The binder covered a surface of a YcfA family protein from Cyanophyceae made up of several strands, their adjoining loops and one face of a helix. This surface mixed basic and polar side chains with exposed leucine, proline and tyrosine residues.

Target sequence: MTKKEKLEKKAKERPQNLTFEEFETLLRQSGWILSRQKGSHRLWCSPNRQLLPIQPRKDGKAKLYQVQQFLNYQEEEKQCL

Starting binder, a 70-residue minibinder: SEEEMIREIVEDIADVVKDGDPDWKEMKEIRLKAYRLTPKQRKRVDKLAAKAIKEVLKELKKKKKKKKNQ

This is the structural model for those sequences.
């Protein structure tokens, strides 16, 4: 299982355990590009030009709704292929 | 839940303003698009966010070192 596949499985099954670093790694390995960074806020751009602003929780974990937004965009982009 | 989503959105927007981002209005709109809100949800978020932004701006003018969102 690739690192991308491990992280994607974690994001789908145990998103509360996904760190912000792991979330950004998953974004990069999914073809997303960091478009802009201001302080702790990072704007990521998908291959299909969807925009997703993210920031960490104070405990360093990814925010659940932002992980879900990523998964929703990924699912939509799969249907286009 | 819907209430948790709305609270998270409002908090996220307030945090952008708190960071002093000059483009916070644009960043707010980008965030709101990702949530795919109904018109009713958008109206409620706009109302709550306006109130939260006003409080953030007031706190920034009053005290530089105080943090309330931990």
């Amino acid at each position: 299982m690739t690192k991308k596949e491990k992280l994607e499985k974690k994001a789908k099954e145990r998103p509360q355990n996904l760190t912000f670093e792991e979330f950004e790694t998953l974004l990069r390995q999914s073809g997303w590009i960091l478009s802009r960074q201001k302080g702790s806020h990072r704007l990521w751009c998908s291959p299909n030009r969807q925009l997703l602003p993210i920031q960490p929780r104070k405990d360093g974990k990814a925010k659940l709704y932002q992980v879900q937004q990523f998964l929703n965009y990924q699912e939509e982009e799969k249907q286009c292929l | 839940s819907e209430e948790e989503m709305i609270r998270e959105i409002v908090e996220d927007i307030a945090d952008v303003v708190k960071d002093g981002d000059p483009d916070w209005k644009e960043m707010k709109e980008i965030r709101l698009k990702a949530y795919r809100l109904t018109p009713k949800q958008r109206k409620r978020v706009d109302k709550l966010a306006a109130k939260a932004i006003k409080e953030v701006l007031k706190e920034l003018k009053k005290k530089k070192k105080k943090k309330k969102n931990q």

At the start, helix 1 of the binder ran past target residues Y65, K63, Q55 and H41, and the following loop met target R36 and K38. Helix 2 lay against target L43, L51 and P53 and reached the helix bearing Y65 and Q69.

All structures and effects described here were computed by modelling, and none was measured in an assay. Each mutant was compared with its parent, the best design up to that point. Mutations always refer to the binder.

## Mutant 1: E8I/D12S/R31T

In helix 1, E8 packed against target Y65, while D12 formed a hydrogen bond with target Q55 and a salt bridge with K63. R31, in helix 2, hydrogen-bonded to target H41 and Q55 and rested on P53.

Predicted affinity decreased with E8I/D12S/R31T, and no reliable pose emerged. Three charged side chains had given way to shorter, neutral ones, probably dismantling a polar network, although the loss could not be assigned to any one mutation.

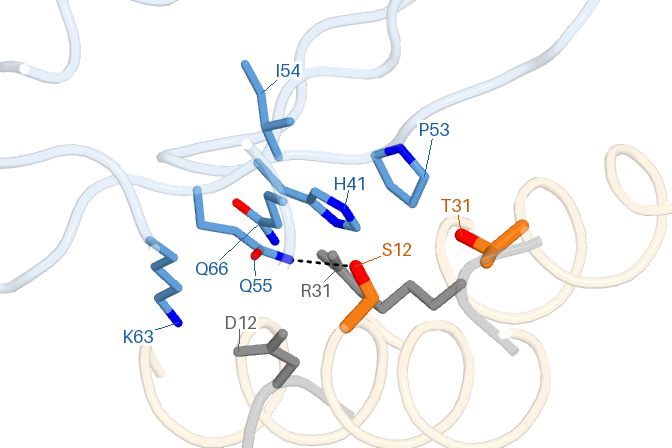
D12S and R31T near target H41, P53, Q55 and K63, with old side chains in gray, new ones in orange and target residues in blue. In every panel, a dashed line is a polar contact in that particular model; the discussion ignores those that don't recur across predictions.

## Mutant 2: M5R/D15Q/N69Y

M5, in helix 1, lay against target Y65. Neither D15 in the same helix nor N69 in helix 3 had a stable contact with the target.

The combination was expected to reduce affinity sharply, and the binder could not be placed with confidence. Arginine may have been a poor substitute for the nonpolar methionine beside a tyrosine ring, but the other two mutations could also have contributed.

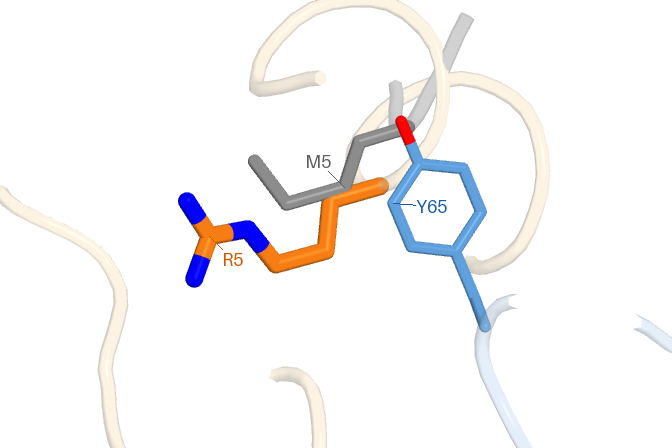
M5R beside target Y65, shown on the parent's pose.

## Mutant 3: D12Q

D12Q replaced the helix 1 aspartate that paired with target K63 and hydrogen-bonded to Q55.

Predicted affinity fell steeply, leaving no dependable pose. Glutamine can form hydrogen bonds but is longer and uncharged, so the site appeared to need the charge of aspartate, its short reach, or both.

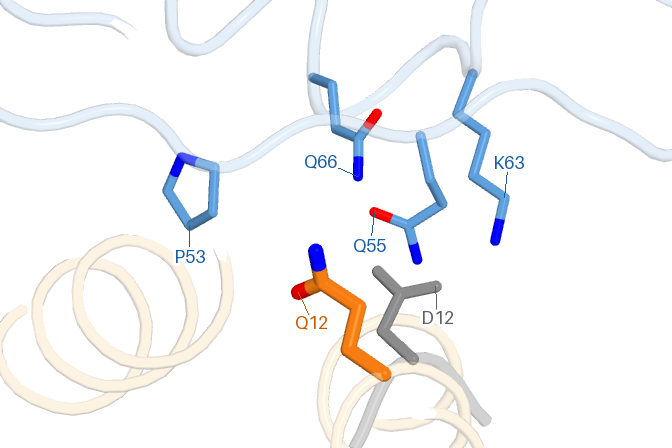
D12Q with target P53, Q55, K63 and Q66, shown on the parent's pose.

## Mutant 4: E26K

E26, in helix 2, only grazed target R36, and E26K reversed its charge.

This mutation was expected to hurt badly, and the complex was no longer modelled with confidence. So faint a contact did not explain the size of the effect. A negative charge here may have complemented the basic target surface even without close pairing.

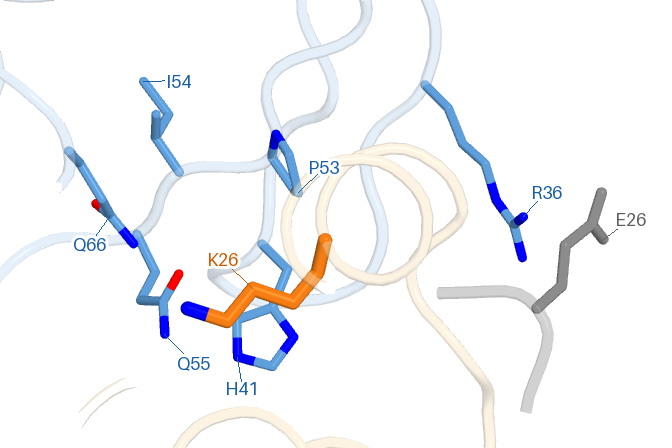
E26K with target R36, H41, P53 and Q55, shown on the parent's pose.

## Mutant 5: Y35F

Y35, at the end of helix 2, packed against target Y65 and Q69. Y35F removed its hydroxyl group.

Predicted affinity increased, and the mutant became the parent. F35 kept both contacts. Elsewhere, binder D12 gained packing against target Y65, and binder D19 gained hydrogen bonds to the side chain and backbone of target S40. The hydroxyl had made no hydrogen bond to the target, so removing it may have avoided the cost of burying a polar group and let the ring sit more closely.

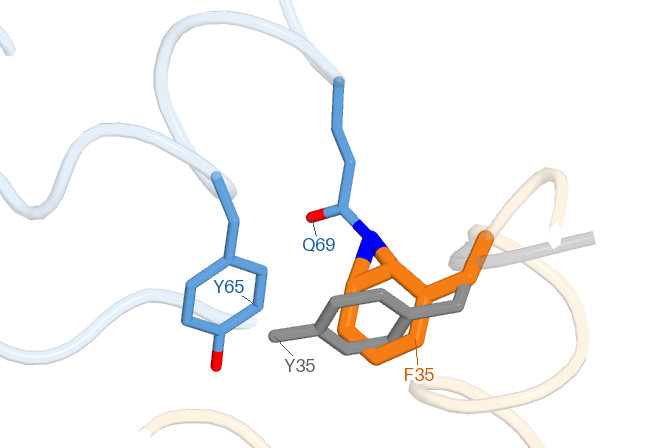
Y35F beside target Y65 and Q69.

## Mutant 6: D12N

In this parent, D12 packed against target Q55, K63 and Y65, formed a salt bridge with K63, and hydrogen-bonded to Y65 and Q66. D12N exchanged its carboxylate for an amide.

A large decrease in predicted affinity followed, with no trustworthy pose. Asparagine is nearly the same size as aspartate, so length alone was unlikely to explain the earlier glutamine result. Both pointed to the negative charge.

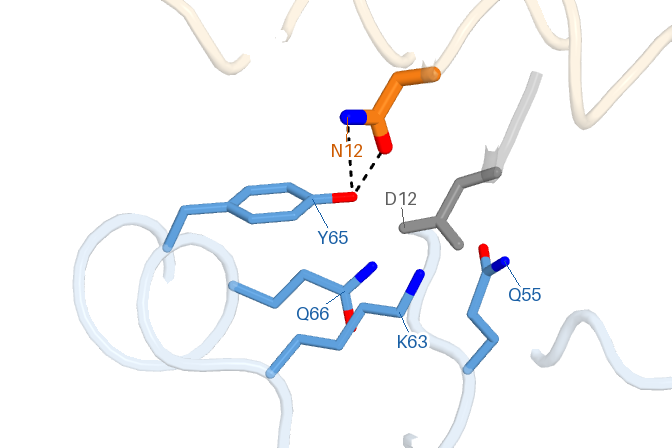
D12N with target Q55, K63, Y65 and Q66.

## Mutant 7: A50P

A50 sat in helix 3 and had no persistent contact with the target.

A50P was expected to enhance affinity and was carried forward. The proline also stayed clear of the target, but binder D19 gained a hydrogen bond to the backbone of target H41. Target Y73 gained a hydrogen bond to the backbone of binder A34 and packing from binder R36. Proline usually bends or breaks a helix, and it may have shifted how helix 3 supported the binding helices.

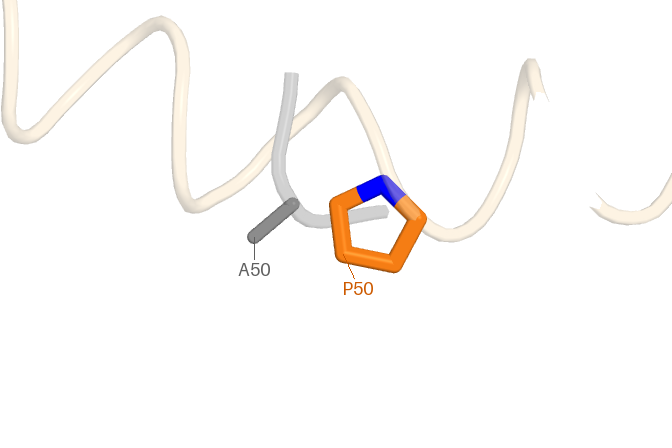
A50P, with no target residue close enough to be drawn.

## Mutant 8: K62A

K62A shortened a helix 3 lysine that made no lasting contact with the target.

Predicted affinity decreased greatly. A62 did not engage the target either, yet binder M5 and I9 lost their packing against target Y65, and a backbone hydrogen bond between binder D12 and target Q55 disappeared. Helix 1 seemed to have loosened, for reasons the contacts did not reveal.

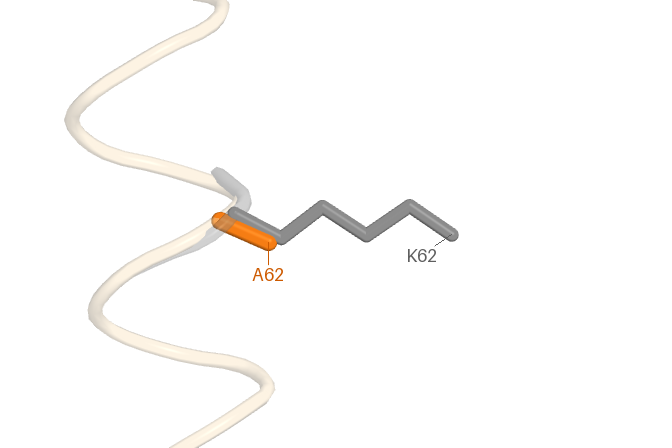
K62A, shown on the mutant's pose with no target residue in range.

## Mutant 9: K61A

The neighboring lysine in helix 3, K61, likewise had no regular partner on the target.

Replacing it with alanine was expected to reduce affinity substantially. A61 made no stable contact, and the only loss was a backbone hydrogen bond between binder A34 and target Q69. That small change did not account for so large an effect.

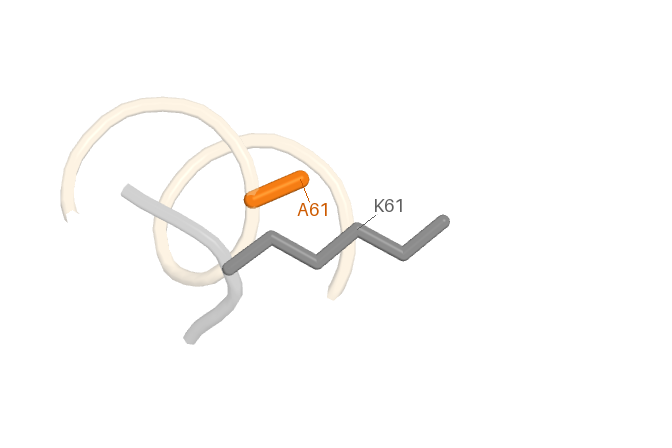
K61A, shown on the mutant's pose with no target residue nearby.

## Mutant 10: E26L

In the current parent, E26 of helix 2 formed a salt bridge with target R36. E26L put a nonpolar side chain in its place.

Predicted affinity dropped sharply, and the pose became uncertain. Leucine added no positive charge, so repulsion could not be the whole explanation for the earlier lysine result. Loss of the carboxylate was the likelier common cause.

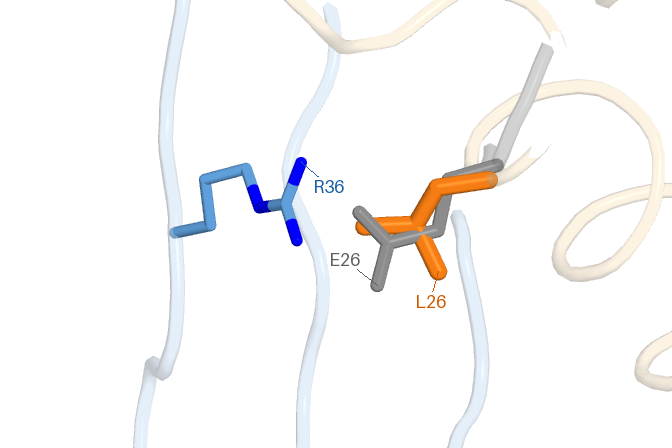
E26L beside target R36, shown on the parent's pose.

## Mutant 11: D12K

D12K reversed the charge of the helix 1 residue that paired with target K63 and also contacted Q55, Y65 and Q66.

The mutation was expected to hurt severely and yielded no credible pose. Like both amides, lysine could not form the salt bridge, and it probably repelled target K63 as well.

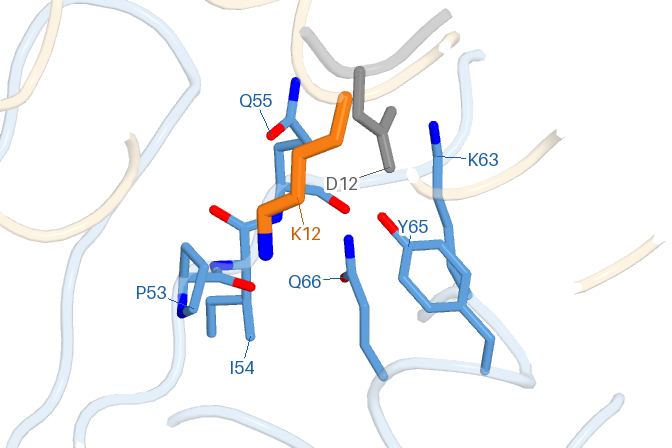
D12K with target Q55, K63, Y65 and Q66, shown on the parent's pose.

## Mutant 12: E2D/D15N/K62A

E2 in helix 1 and K62 in helix 3 had no stable target contacts, while D15 in helix 1 just brushed target Q55.

Together, the mutations increased predicted affinity, and this mutant became the parent. N15 still touched target Q55 only lightly, and D2 and A62 stayed out of contact. Binder E11 gained a salt bridge with target K63 and binder D19 gained packing against target S40, whereas binder R36 lost its packing against target Y73.

Removing the charge at position 15 may have favored the pairing of nearby E11, but D15N was not tested alone. K62A by itself had been expected to hurt the same parent, so its effect depended on the accompanying mutations.

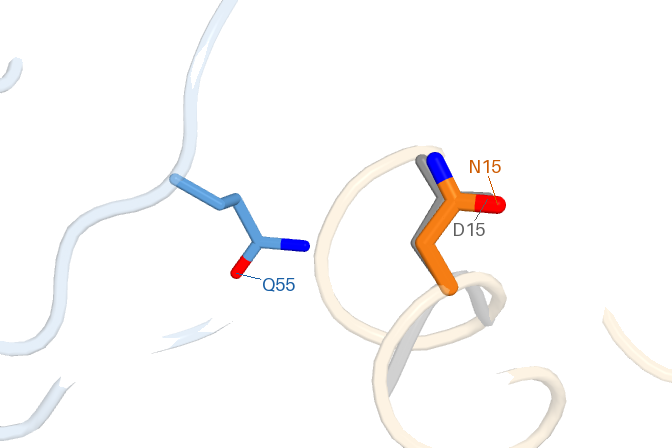
D15N beside target Q55.

## Mutant 13: V56A

V56A trimmed a nonpolar side chain in helix 3 that had no consistent contact with the target.

Predicted affinity was much lower. A56 remained off the interface, but binder M5 lost its contact with target Y65, E11 its salt bridge with target K63, and D19 its packing against target K38. Valine may have helped hold helix 1 in position through packing within the binder.

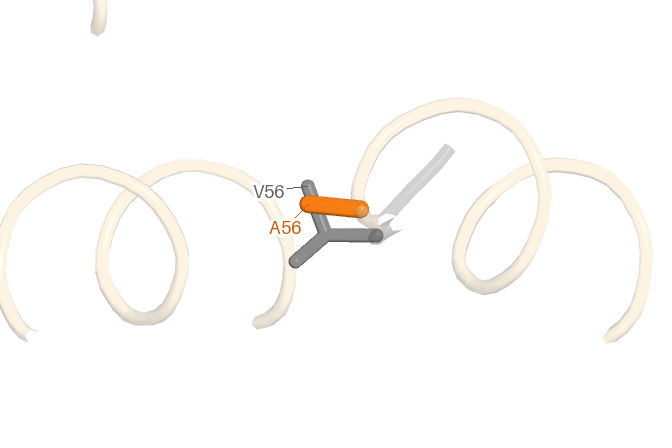
V56A, shown on the mutant's pose with no target residue in range.

## Mutant 14: E8K/V16E/D21Q

In helix 1, E8 lay against target Y65 and V16 against target H41. D21, in the following loop, formed a salt bridge with target R36, packed against K38 and H41, and hydrogen-bonded to H41.

This set was expected to reduce affinity greatly. K8 and E16 kept the packing partners of the old residues, but Q21 contacted only target K38, through packing and a hydrogen bond to its backbone. Also lost were the salt bridge from binder E11 to target K63, the backbone hydrogen bond between binder D12 and target Q55, and the packing of binder D19 against target K38. The two missing salt bridges offered a plausible reason, though the mutations were not separated.

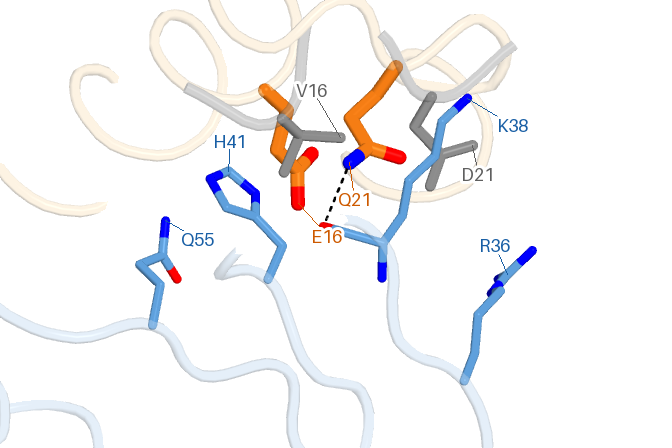
D21Q and V16E with target R36, K38, H41 and Q55.

## Mutant 15: L37A

L37, in the loop after helix 2, made no sustained contact with the target.

L37A produced a large decrease in predicted affinity. Although A37 stayed out of contact, binder M27, A34 and R36 gained packing against target P53, Y73 and N72, respectively. Meanwhile, binder E11 lost its salt bridge with target K63, and binder D19 lost its packing against target S40 and its hydrogen bond to the H41 backbone. The binder may have tilted toward helix 2, gaining packing that did not make up for the polar contacts of helix 1.

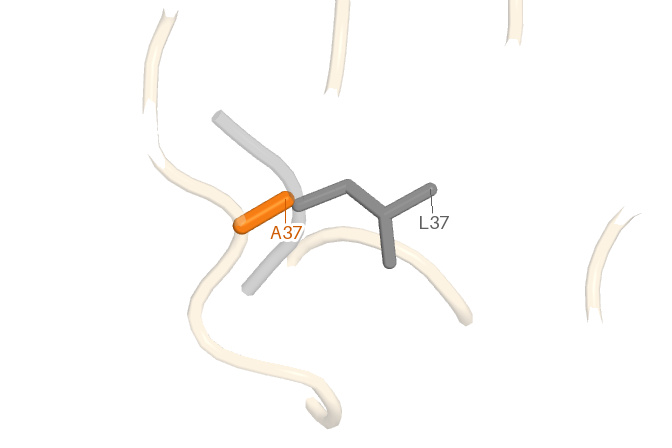
L37A, with no target residue close enough to be drawn.

## Mutant 16: M5F

M5F introduced an aromatic ring in helix 1, where methionine packed against target Y65.

Predicted affinity was essentially unchanged, and the parent was retained. F5 also packed against target Y65. Binder R36 regained its contact with target Y73, while binder E11 lost its salt bridge with target K63. The position appeared to accept either nonpolar side chain.

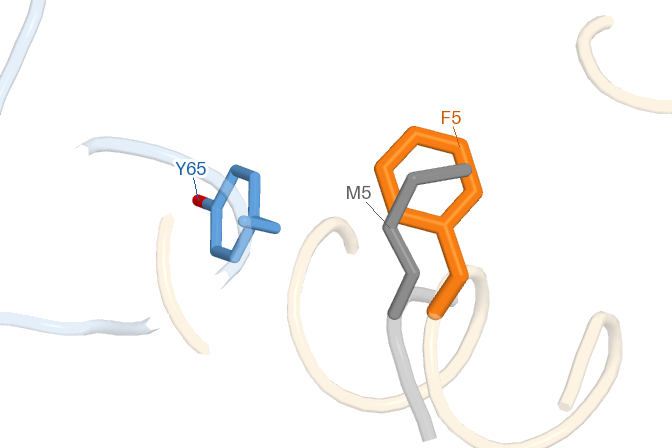
M5F beside target Y65.

## Mutant 17: E26M

In this parent, E26 of helix 2 had no stable target contact. E26M substituted a flexible, uncharged side chain.

The change was expected to hurt considerably, and no convincing pose remained. Direct contacts did not explain this. Lysine, leucine and methionine had all removed the same negative charge, suggesting that it mattered through longer-range attraction to the target or through interactions within the binder.

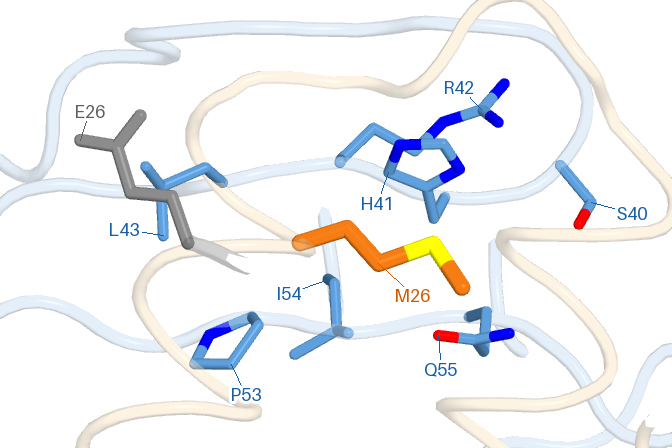
E26M with target H41, L43, P53 and Q55, shown on the parent's pose.

## Final design and preferences of the target

The best design was mutant 12, which carried E2D/D15N/Y35F/A50P/K62A relative to the start. Its predicted affinity was far higher than that of the starting binder, and its interface was modelled with confidence.

Final sequence: SDEEMIREIVEDIANVVKDGDPDWKEMKEIRLKAFRLTPKQRKRVDKLAPKAIKEVLKELKAKKKKKKNQ

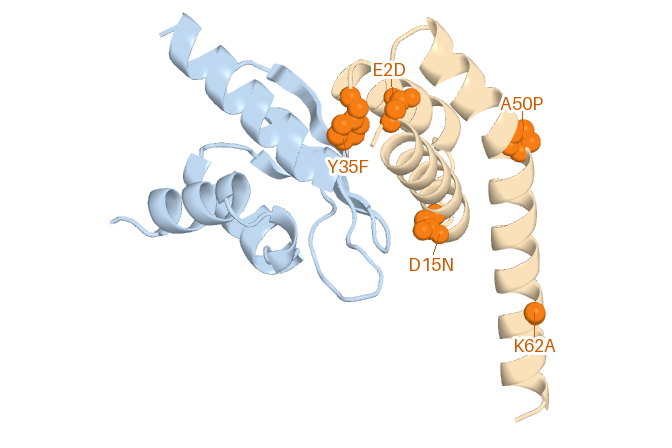
The whole final complex, with the target in pale blue, the binder in pale orange and side chains that differ from the start as orange spheres.

The predictions favored acidic binder residues facing the target's basic and polar groups. The clearest case was D12, which paired with target K63 and hydrogen-bonded to Q55, Y65 and Q66. Glutamate was also preferred at binder position 26, despite its intermittent contact. In the final model, binder E11 also paired with target K63, D21 and D23 paired with target R36, and D19 hydrogen-bonded to target S40 and H41. Binder R36 supplied the opposite charge for target E76. None of these last five positions was mutated alone.

Around target Y65, the predictions favored nonpolar side chains: phenylalanine over tyrosine at binder position 35, and either methionine or phenylalanine at position 5. Binder I9 added to this packing, while M27 and I30 covered the target strands at L43, L51 and P53, and R31 hydrogen-bonded to target Q55 and Y65.

The changes most consistently disfavored were neutralizing or reversing the charge at binder positions 12 and 26. The predictions also argued against treating residues outside the interface as free to change. Proline at position 50 was expected to help, but alanine at binder L37, V56 or K61 was expected to reduce affinity greatly, and alanine at position 62 was accepted only alongside E2D/D15N.